# Designing a minibinder against a Coprococcus Hpt domain

The site on this Hpt domain-containing protein from Coprococcus poses a problem of mixed chemistry. Aromatic and aliphatic side chains lie among hydroxyls and charges on a mostly helical surface, so a binder has to cover the greasy parts while accommodating their polar neighbours. Every structure here is computed, and every change in binding is a prediction rather than a measurement.

Target sequence: MGKKLVRDVLDLDVMGKQDSDISCKEVHIDHEKSLTYCGGSEDFLKEIISMYAADDKRAEIQKAYDEKDWDGYRILIHTVKSTSRTIGAMELGDEAQKLENAVKELDVDMICKMHESVMASYSAVLDWCRATTAQ

Starting binder, 79 residues: NLKEEVEMLEEIIDNYREGDSNSKLIRYFAYEALRFGLKELRRGMKEYAEDNDDEDLTEEKLNELEEEIREVLEEIKKQ

Predicted complex (target, then binder):
């Protein structure tokens, strides 16, 4: 029932359950920067966001991590960094940059410390992209 | 400003060169963004000749960037 859903959103208990901002990574999108990357074209940016959502690399990243395939892992993390920056997900881009640097140095302790946080950030950005492109 | 545009274009090229060459997103974004950026770079170089306050942006550097952009565009076309 759509009326019940609206009431739940307005209810203080539902507002309190929006603790998802606390328990999930918050997504901050720099729209002006992403639009600048896209030459001012909203249509181009919309396509890039849709392609970002369709090109979900989480399974591949996790496989490379589990197999300790650091060469493959680096390429995948670099891809996340660059594509995240193009859509304005600058925090994920910065986190992915730090993780990529750790991989280039073969700092496995740092990779293991950062992996889960980066994957959670990536999941949040993917969710944002899917919500934004849902018609 | 021209300096920010140059830094952005250099970043786009670096991301393309270092990224997953099988990614359609990487190729599509690089191609369209660099094609537009080349046009804007040439326009900005004309303005640079009229306003030369930035010593780090030499004509030689700008020509080298234009040549690299053209190389990347040709690489992507071949894919």
């Amino acid at each position: 029932m759509g009326k019940k859903l609206v009431r739940d959103v307005l209810d203080l208990d539902v507002m309190g359950k929006q603790d998802s901002d606390i328990s999930c990574k918050e997504v901050h999108i720099d729209h002006e920067k992403s639009l600048t990357y896209c030459g001012g074209s909203e249509d181009f940016l919309k396509e890039i966001i849709s392609m970002y959502a369709a090109d979900d690399k989480r399974a591949e990243i996790q496989k490379a991590y589990d197999e300790k395939d650091w060469d493959g892992y680096r390429i995948l993390i670099h891809t996340v960094k660059s594509t995240s920056r193009t859509i304005g997900a600058m925090e994920l881009g910065d986190e992915a940059q730090k993780l990529e640097n750790a991989v280039k140095e073969l700092d496995v302790d740092m990779i293991c410390k950062m992996h889960e946080s980066v994957m959670a950030s990536y999941s949040a950005v993917l969710d944002w992209c899917r919500a934004t492109t849902a018609q | 400003n021209l300096k920010e545009e140059v830094e952005m274009l250099e970043e786009i090229i670096d991301n393309y060169r270092e990224g997953d060459s099988n990614s359609k997103l990487i190729r599509y974004f690089a191609y369209e963004a660099l094609r537009f950026g080349l046009k804007e770079l040439r326009r900005g170089m004309k303005e640079y000749a009229e306003d030369n306050d930035d010593e780090d942006l030499t004509e030689e550097k700008l020509n080298e960037l234009e040549e690299e952009i053209r190389e990347v565009l040709e690489e992507i076309k071949k894919q």

The binder's first helix runs past target Thr36, Tyr37, His78 and Ser82, and the following loop reaches Lys57 and Thr79. Its second helix covers a patch that includes target Phe44, Ile48 and Met51. Each round tests one substitution against the reference, the best design so far, which is initially the starting binder.

## Round 1: aspartate in place of Asn15

Aspartate in place of Asn15, in the binder's first helix, leaves predicted binding about the same. The two side chains are similar in shape, and both rest against target Ser82. Elsewhere, binder Asp20 comes close to the like charge of target Glu60. The reference keeps asparagine.

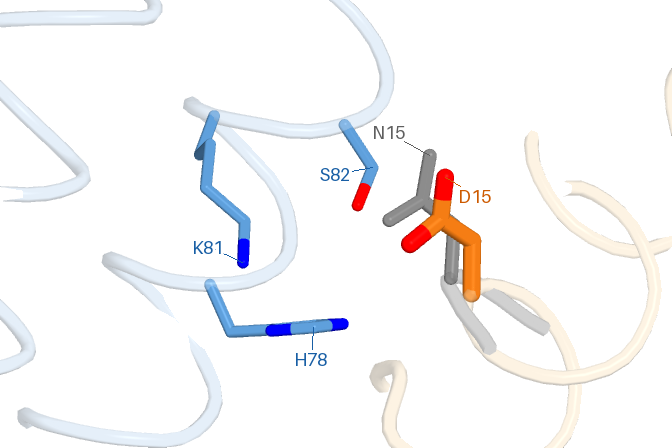
Aspartate (new, orange) in place of Asn15 (old, gray), with target His78, Lys81 and Ser82 in blue. Dashes in these pictures mark polar contacts in a single prediction; the text goes by what most predictions agree on, which may be fewer bonds.

## Round 2: leucine in place of Asp20

Leucine in place of the binder's loop residue Asp20 is predicted to impair binding. Aspartate forms a salt bridge with target Lys57 and a backbone hydrogen bond with Thr79, whereas leucine only grazes Arg74 and His78. Binder Ile26 also loses Thr79. A new backbone hydrogen bond between binder Glu18 and target His78 apparently cannot compensate, and aspartate stays.

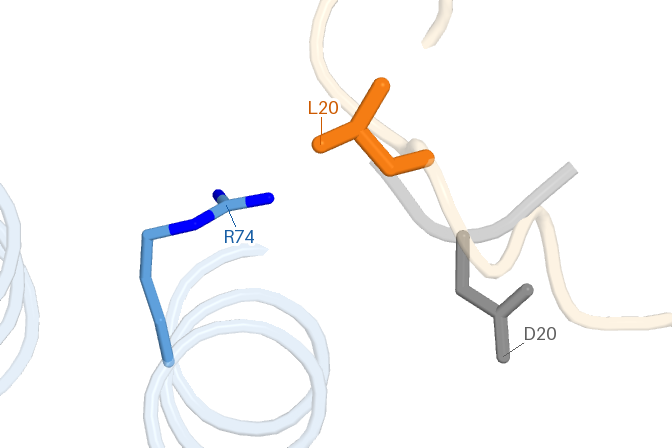
Leucine in place of Asp20 near target Arg74, with the old binder superimposed on the new pose.

## Round 3: lysine in place of Ser21

With lysine in place of Ser21, in the same loop, the binder outperforms the reference in silico. Neither residue holds a steady contact with the target, so the contacts do not explain the gain. An effect on loop shape or overall charge is possible. The Lys21 design becomes the reference.

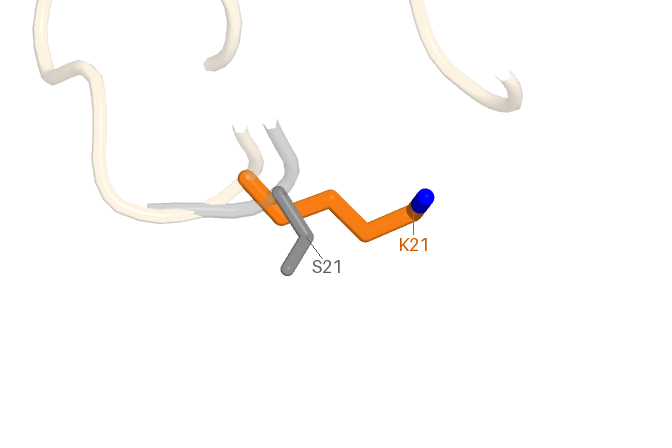
Lysine in place of Ser21, with no target residue near enough to draw.

## Round 4: asparagine in place of Glu11

Asparagine in place of Glu11, in the binder's first helix, underperforms in silico. Glutamate lies against target Tyr37 and hydrogen-bonds to it, while asparagine makes no lasting contact. The shorter side chain probably cannot span the gap, and it is not kept.

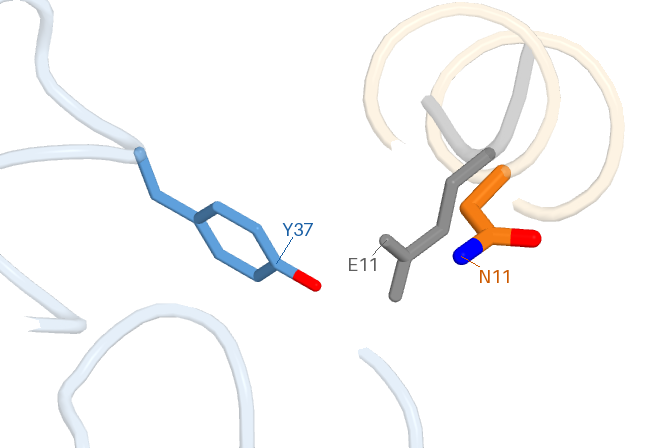
Asparagine in place of Glu11, with target Tyr37.

## Round 5: arginine in place of Glu11

Arginine in place of binder Glu11 is also predicted to impair binding. It has ample length, yet merely brushes target Tyr37 and loses the hydrogen bond. Together with the asparagine result, this suggests a need for both reach and an acceptor for the tyrosine hydroxyl. Glutamate remains.

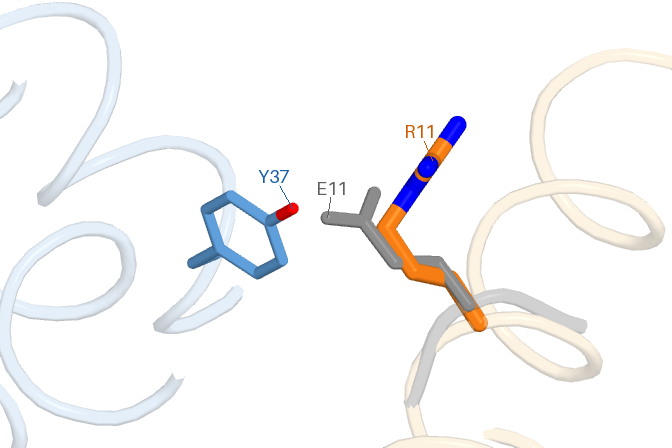
Arginine in place of Glu11, with target Tyr37.

## Round 6: lysine in place of Glu18

Lysine in place of Glu18, at the end of the binder's first helix, makes no clear difference in silico. Both lie against target His78 despite their opposite charges, so the contact may depend mainly on the carbon chain. The reference stands.

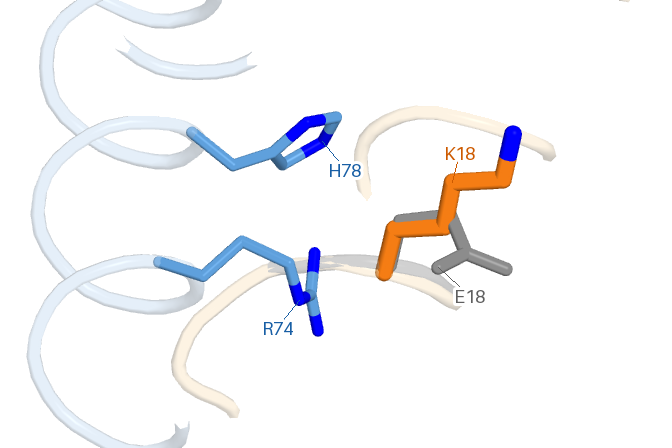
Lysine in place of Glu18, with target Arg74 and His78.

## Round 7: glutamine in place of Leu25

Putting glutamine in place of Leu25, in the binder's second helix, is predicted to impair binding. In the reference, leucine nestles among target Ile48, Met51, Tyr52, Asp55 and Thr83. Glutamine loses Ile48 and Asp55, and its amide is probably a poor match for this largely nonpolar pocket. Leucine is retained.

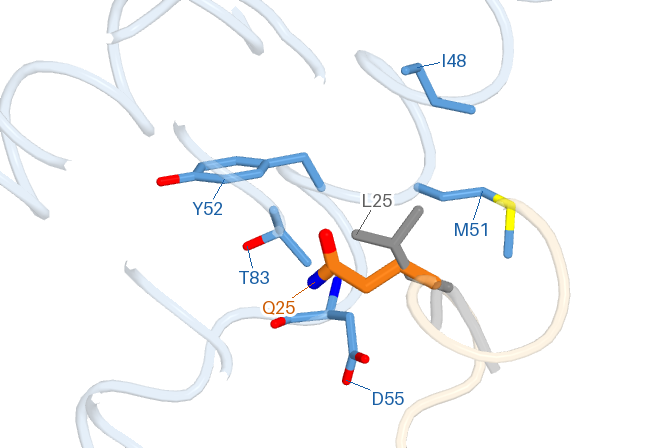
Glutamine in place of Leu25, with target Ile48, Met51, Tyr52, Asp55 and Thr83.

## Round 8: leucine in place of Glu32

Leucine in place of Glu32, further along the binder's second helix, underperforms by a wide margin in silico. Both side chains sit against target Phe44, ordinarily a reasonable partner for leucine. The contacts offer no explanation for so large a drop. Glutamate stays.

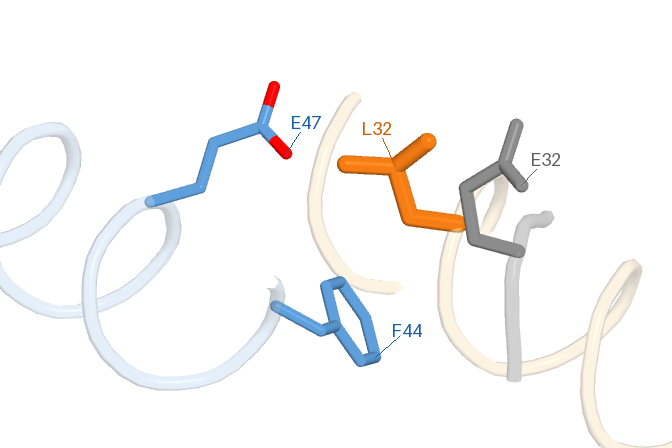
Leucine in place of Glu32, with target Phe44 and Glu47.

## Round 9: tyrosine in place of Phe29

Tyrosine in place of Phe29, in the binder's second helix, is predicted to improve binding. The ring keeps its contacts with target Tyr37, Phe44, Ile48 and Thr86, and gains a hydrogen bond to the backbone of Tyr37. The added hydroxyl likely helps because it finds a polar partner without disturbing the packing. This design, carrying Lys21 and Tyr29, is the new reference.

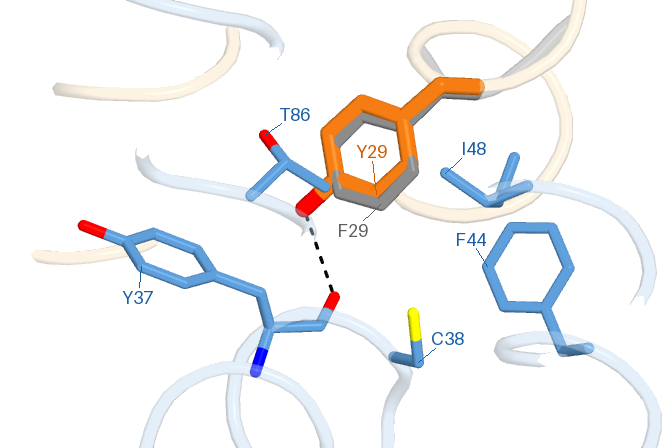
Tyrosine in place of Phe29, with target Tyr37, Cys38, Phe44, Ile48 and Thr86.

## Round 10: lysine in place of Glu40

Predicted binding is essentially unchanged with lysine in place of Glu40. This position in the binder's second helix has no persistent target contact with either residue, which may be why it tolerates a charge reversal. The substitution is set aside.

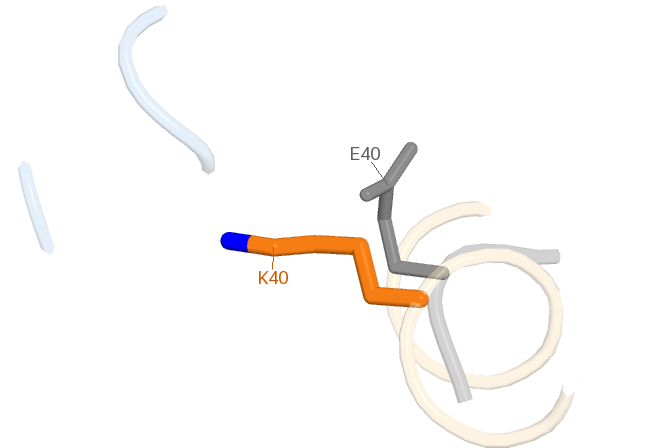
Lysine in place of Glu40, with no target residue within drawing range.

## Round 11: valine in place of Leu25

Valine in place of binder Leu25 underperforms the reference in silico. It still touches target Met51, Asp55 and Thr83 but loses Ile48 and Tyr52, while binder Tyr28 picks up packing against target Glu47. Valine is nonpolar but seems too short to fill the pocket, and leucine stays.

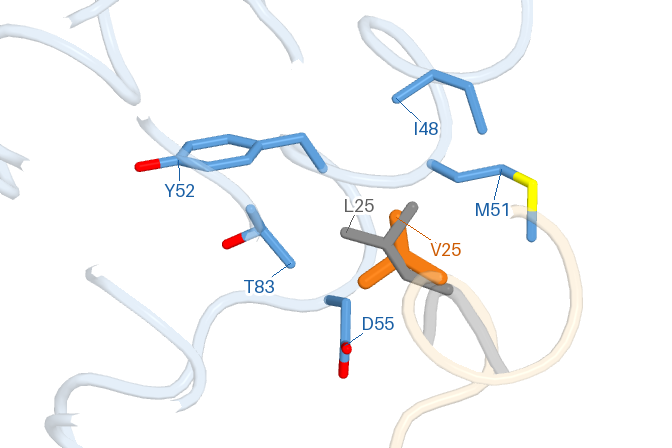
Valine in place of Leu25, with target Ile48, Met51, Tyr52, Asp55 and Thr83.

## Round 12: isoleucine in place of Glu32

Isoleucine in place of binder Glu32 performs on a par with the reference in silico. The contact with target Phe44 persists, and binder Tyr28 again leans on target Glu47. Since isoleucine also removes the charge, losing it cannot by itself account for leucine's result here. Shape may matter, though the contacts do not show how. The reference keeps glutamate.

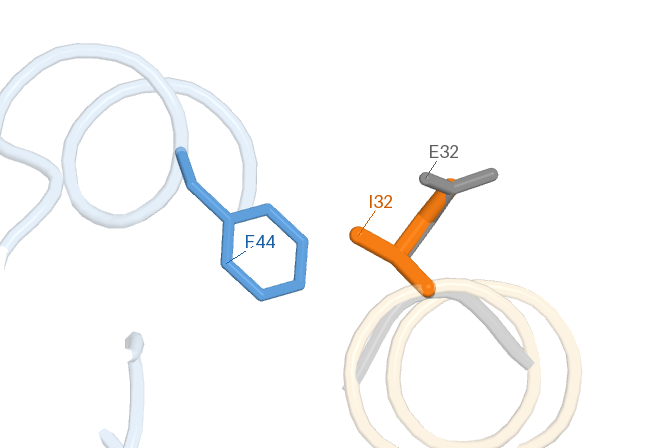
Isoleucine in place of Glu32, with target Phe44.

## Round 13: leucine in place of Tyr29

Leucine in place of binder Tyr29 is predicted to impair binding severely. The complex has no reliable modelled arrangement, so leucine's contacts cannot be read. Phenylalanine and tyrosine both span target Tyr37, Phe44, Ile48 and Thr86, which suggests that a broad aromatic ring is needed. Tyrosine is kept.

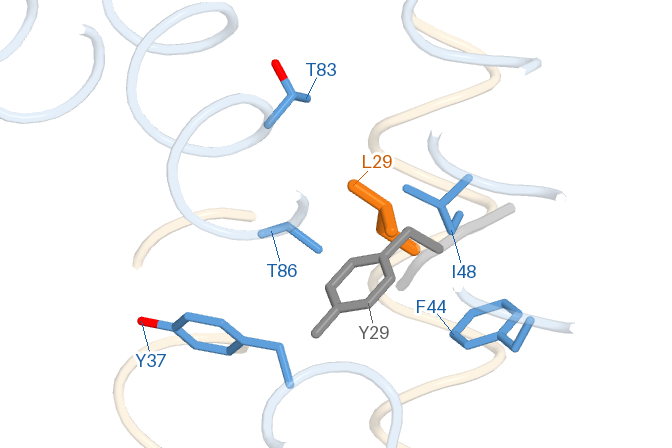
Leucine in place of Tyr29, with target Tyr37, Phe44, Ile48, Thr83 and Thr86.

## Round 14: threonine in place of Asn15

Threonine in place of binder Asn15 has no appreciable effect on predicted binding. It keeps the packing against target Ser82 and adds a hydrogen bond to it. Binder Asp14 gains hydrogen bonding to target His78, and binder Tyr28 packs against target Glu47. Such polar contacts may do little more than replace bonds to water. Asparagine remains.

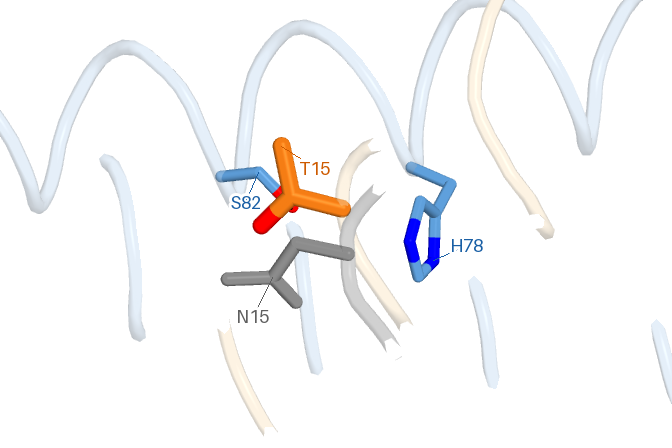
Threonine in place of Asn15, with target His78 and Ser82.

## Round 15: methionine in place of Gly19

With methionine in place of Gly19, in the binder's loop, the design underperforms badly in silico. Like glycine, methionine only skims target Ile75, His78 and Thr79. Binder Asp20 loses its packing against target Thr79, although binder Tyr28 gains some against Glu47. The loop may depend on glycine's small size or backbone freedom, and glycine stays.

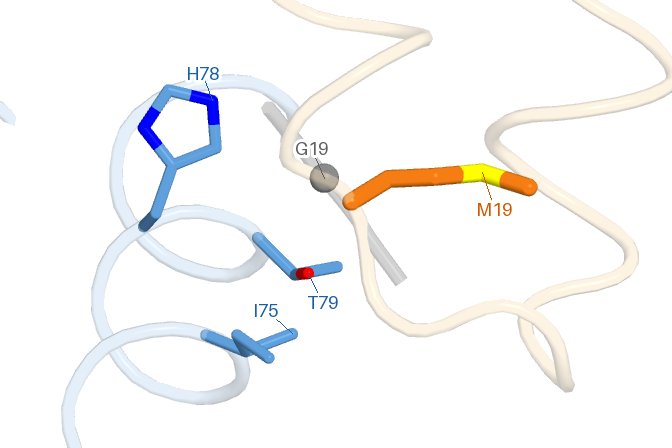
Methionine in place of Gly19, with target Ile75, His78 and Thr79.

## Round 16: arginine in place of Tyr28

Arginine in place of Tyr28, in the binder's second helix, is predicted to impair binding. Tyrosine covers target Phe44, Ile48 and Met51 and hydrogen-bonds to Glu47. Arginine forms a salt bridge with Glu47 and keeps Met51, but gives up Phe44 and Ile48. The charge pair seems worth less than the lost packing, and tyrosine is retained.

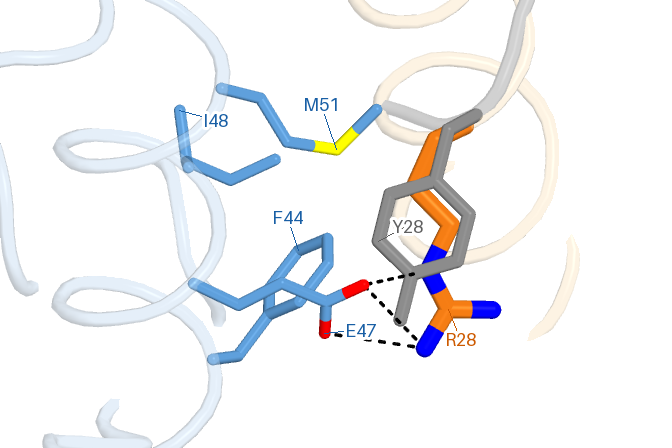
Arginine in place of Tyr28, with target Phe44, Glu47, Ile48 and Met51.

## Round 17: leucine in place of Glu18

Leucine in place of binder Glu18 roughly matches the reference in silico. It rests on target His78 as glutamate and lysine do, so this contact appears indifferent to charge. The substitution is not carried forward.

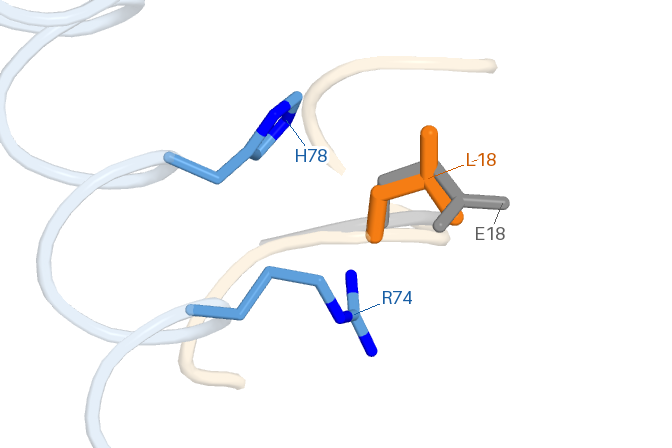
Leucine in place of Glu18, with target Arg74 and His78.

## Round 18: aspartate in place of Leu25

Aspartate in place of binder Leu25 is predicted to impair binding sharply, and no trustworthy placement of the binder emerges. Leucine's position would put a short, charged side chain in a mostly nonpolar pocket beside target Asp55. The cost of shedding water and like-charge repulsion are both plausible causes. Leucine remains.

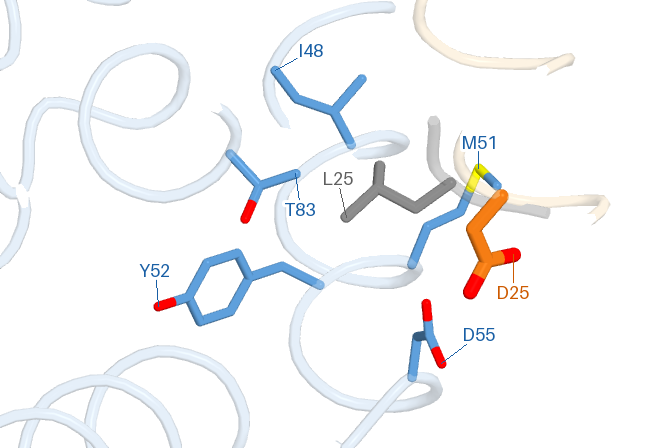
Aspartate in place of Leu25, with target Ile48, Met51, Tyr52, Asp55 and Thr83.

## Round 19: alanine in place of Glu66

Alanine in place of Glu66, in the binder's third helix, leaves predicted binding about where it was. Neither residue engages the target steadily, which fits the neutral result. The reference is unchanged.

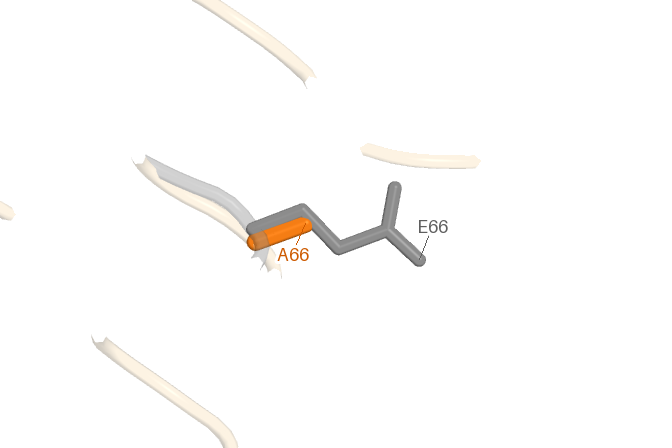
Alanine in place of Glu66, with no target residue close enough to show.

## The resulting design

The best design is the reference from round 9, with lysine in place of Ser21 and tyrosine in place of Phe29. It far outperforms the starting binder in silico, and its interface is modelled with confidence. That interface also includes a hydrogen bond between binder Ser23 and target Asp55.

Final binder: NLKEEVEMLEEIIDNYREGDKNSKLIRYYAYEALRFGLKELRRGMKEYAEDNDDEDLTEEKLNELEEEIREVLEEIKKQ

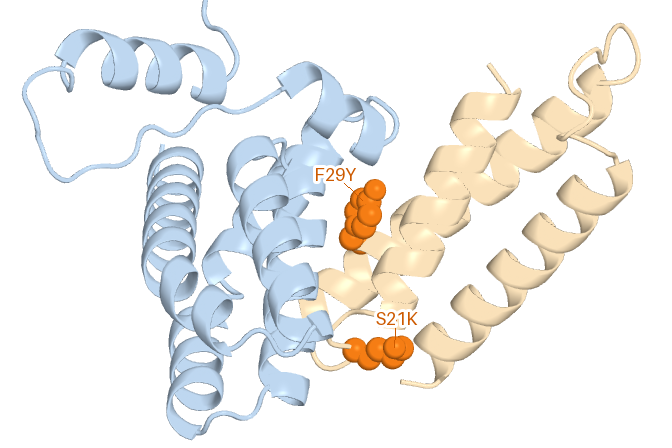
The whole complex, with the target pale blue, the binder pale orange and the side chains that differ from the start as orange spheres.

## What this target wants from a binder

The predictions favor close packing from the binder's second helix onto the patch around target Phe44, Ile48 and Met51. Binder position 25 does best with leucine, which is nonpolar and long enough to reach target Ile48 and Tyr52. Position 28 prefers tyrosine to arginine. Position 29 appears to need an aromatic ring, with tyrosine best because, most likely, it also bonds to the backbone of target Tyr37.

Around that core, the predictions favor binder Glu11 against target Tyr37, and a loop with glycine at 19 and aspartate at 20, the latter paired with target Lys57. Binder Lys21 helps for reasons the contacts do not reveal. Positions 15, 18, 40 and 66 tolerate the substitutions tried without gaining from them.

The changes to avoid, on this computed evidence, are a shorter or polar side chain at binder position 25, loss of the ring at 28 or 29, bulk at 19, and loss of the acid at 11 or 20. Leucine at 32 is also disfavored, although isoleucine is tolerated. A new hydrogen bond or salt bridge is no guarantee of better predicted binding, especially when it costs existing packing.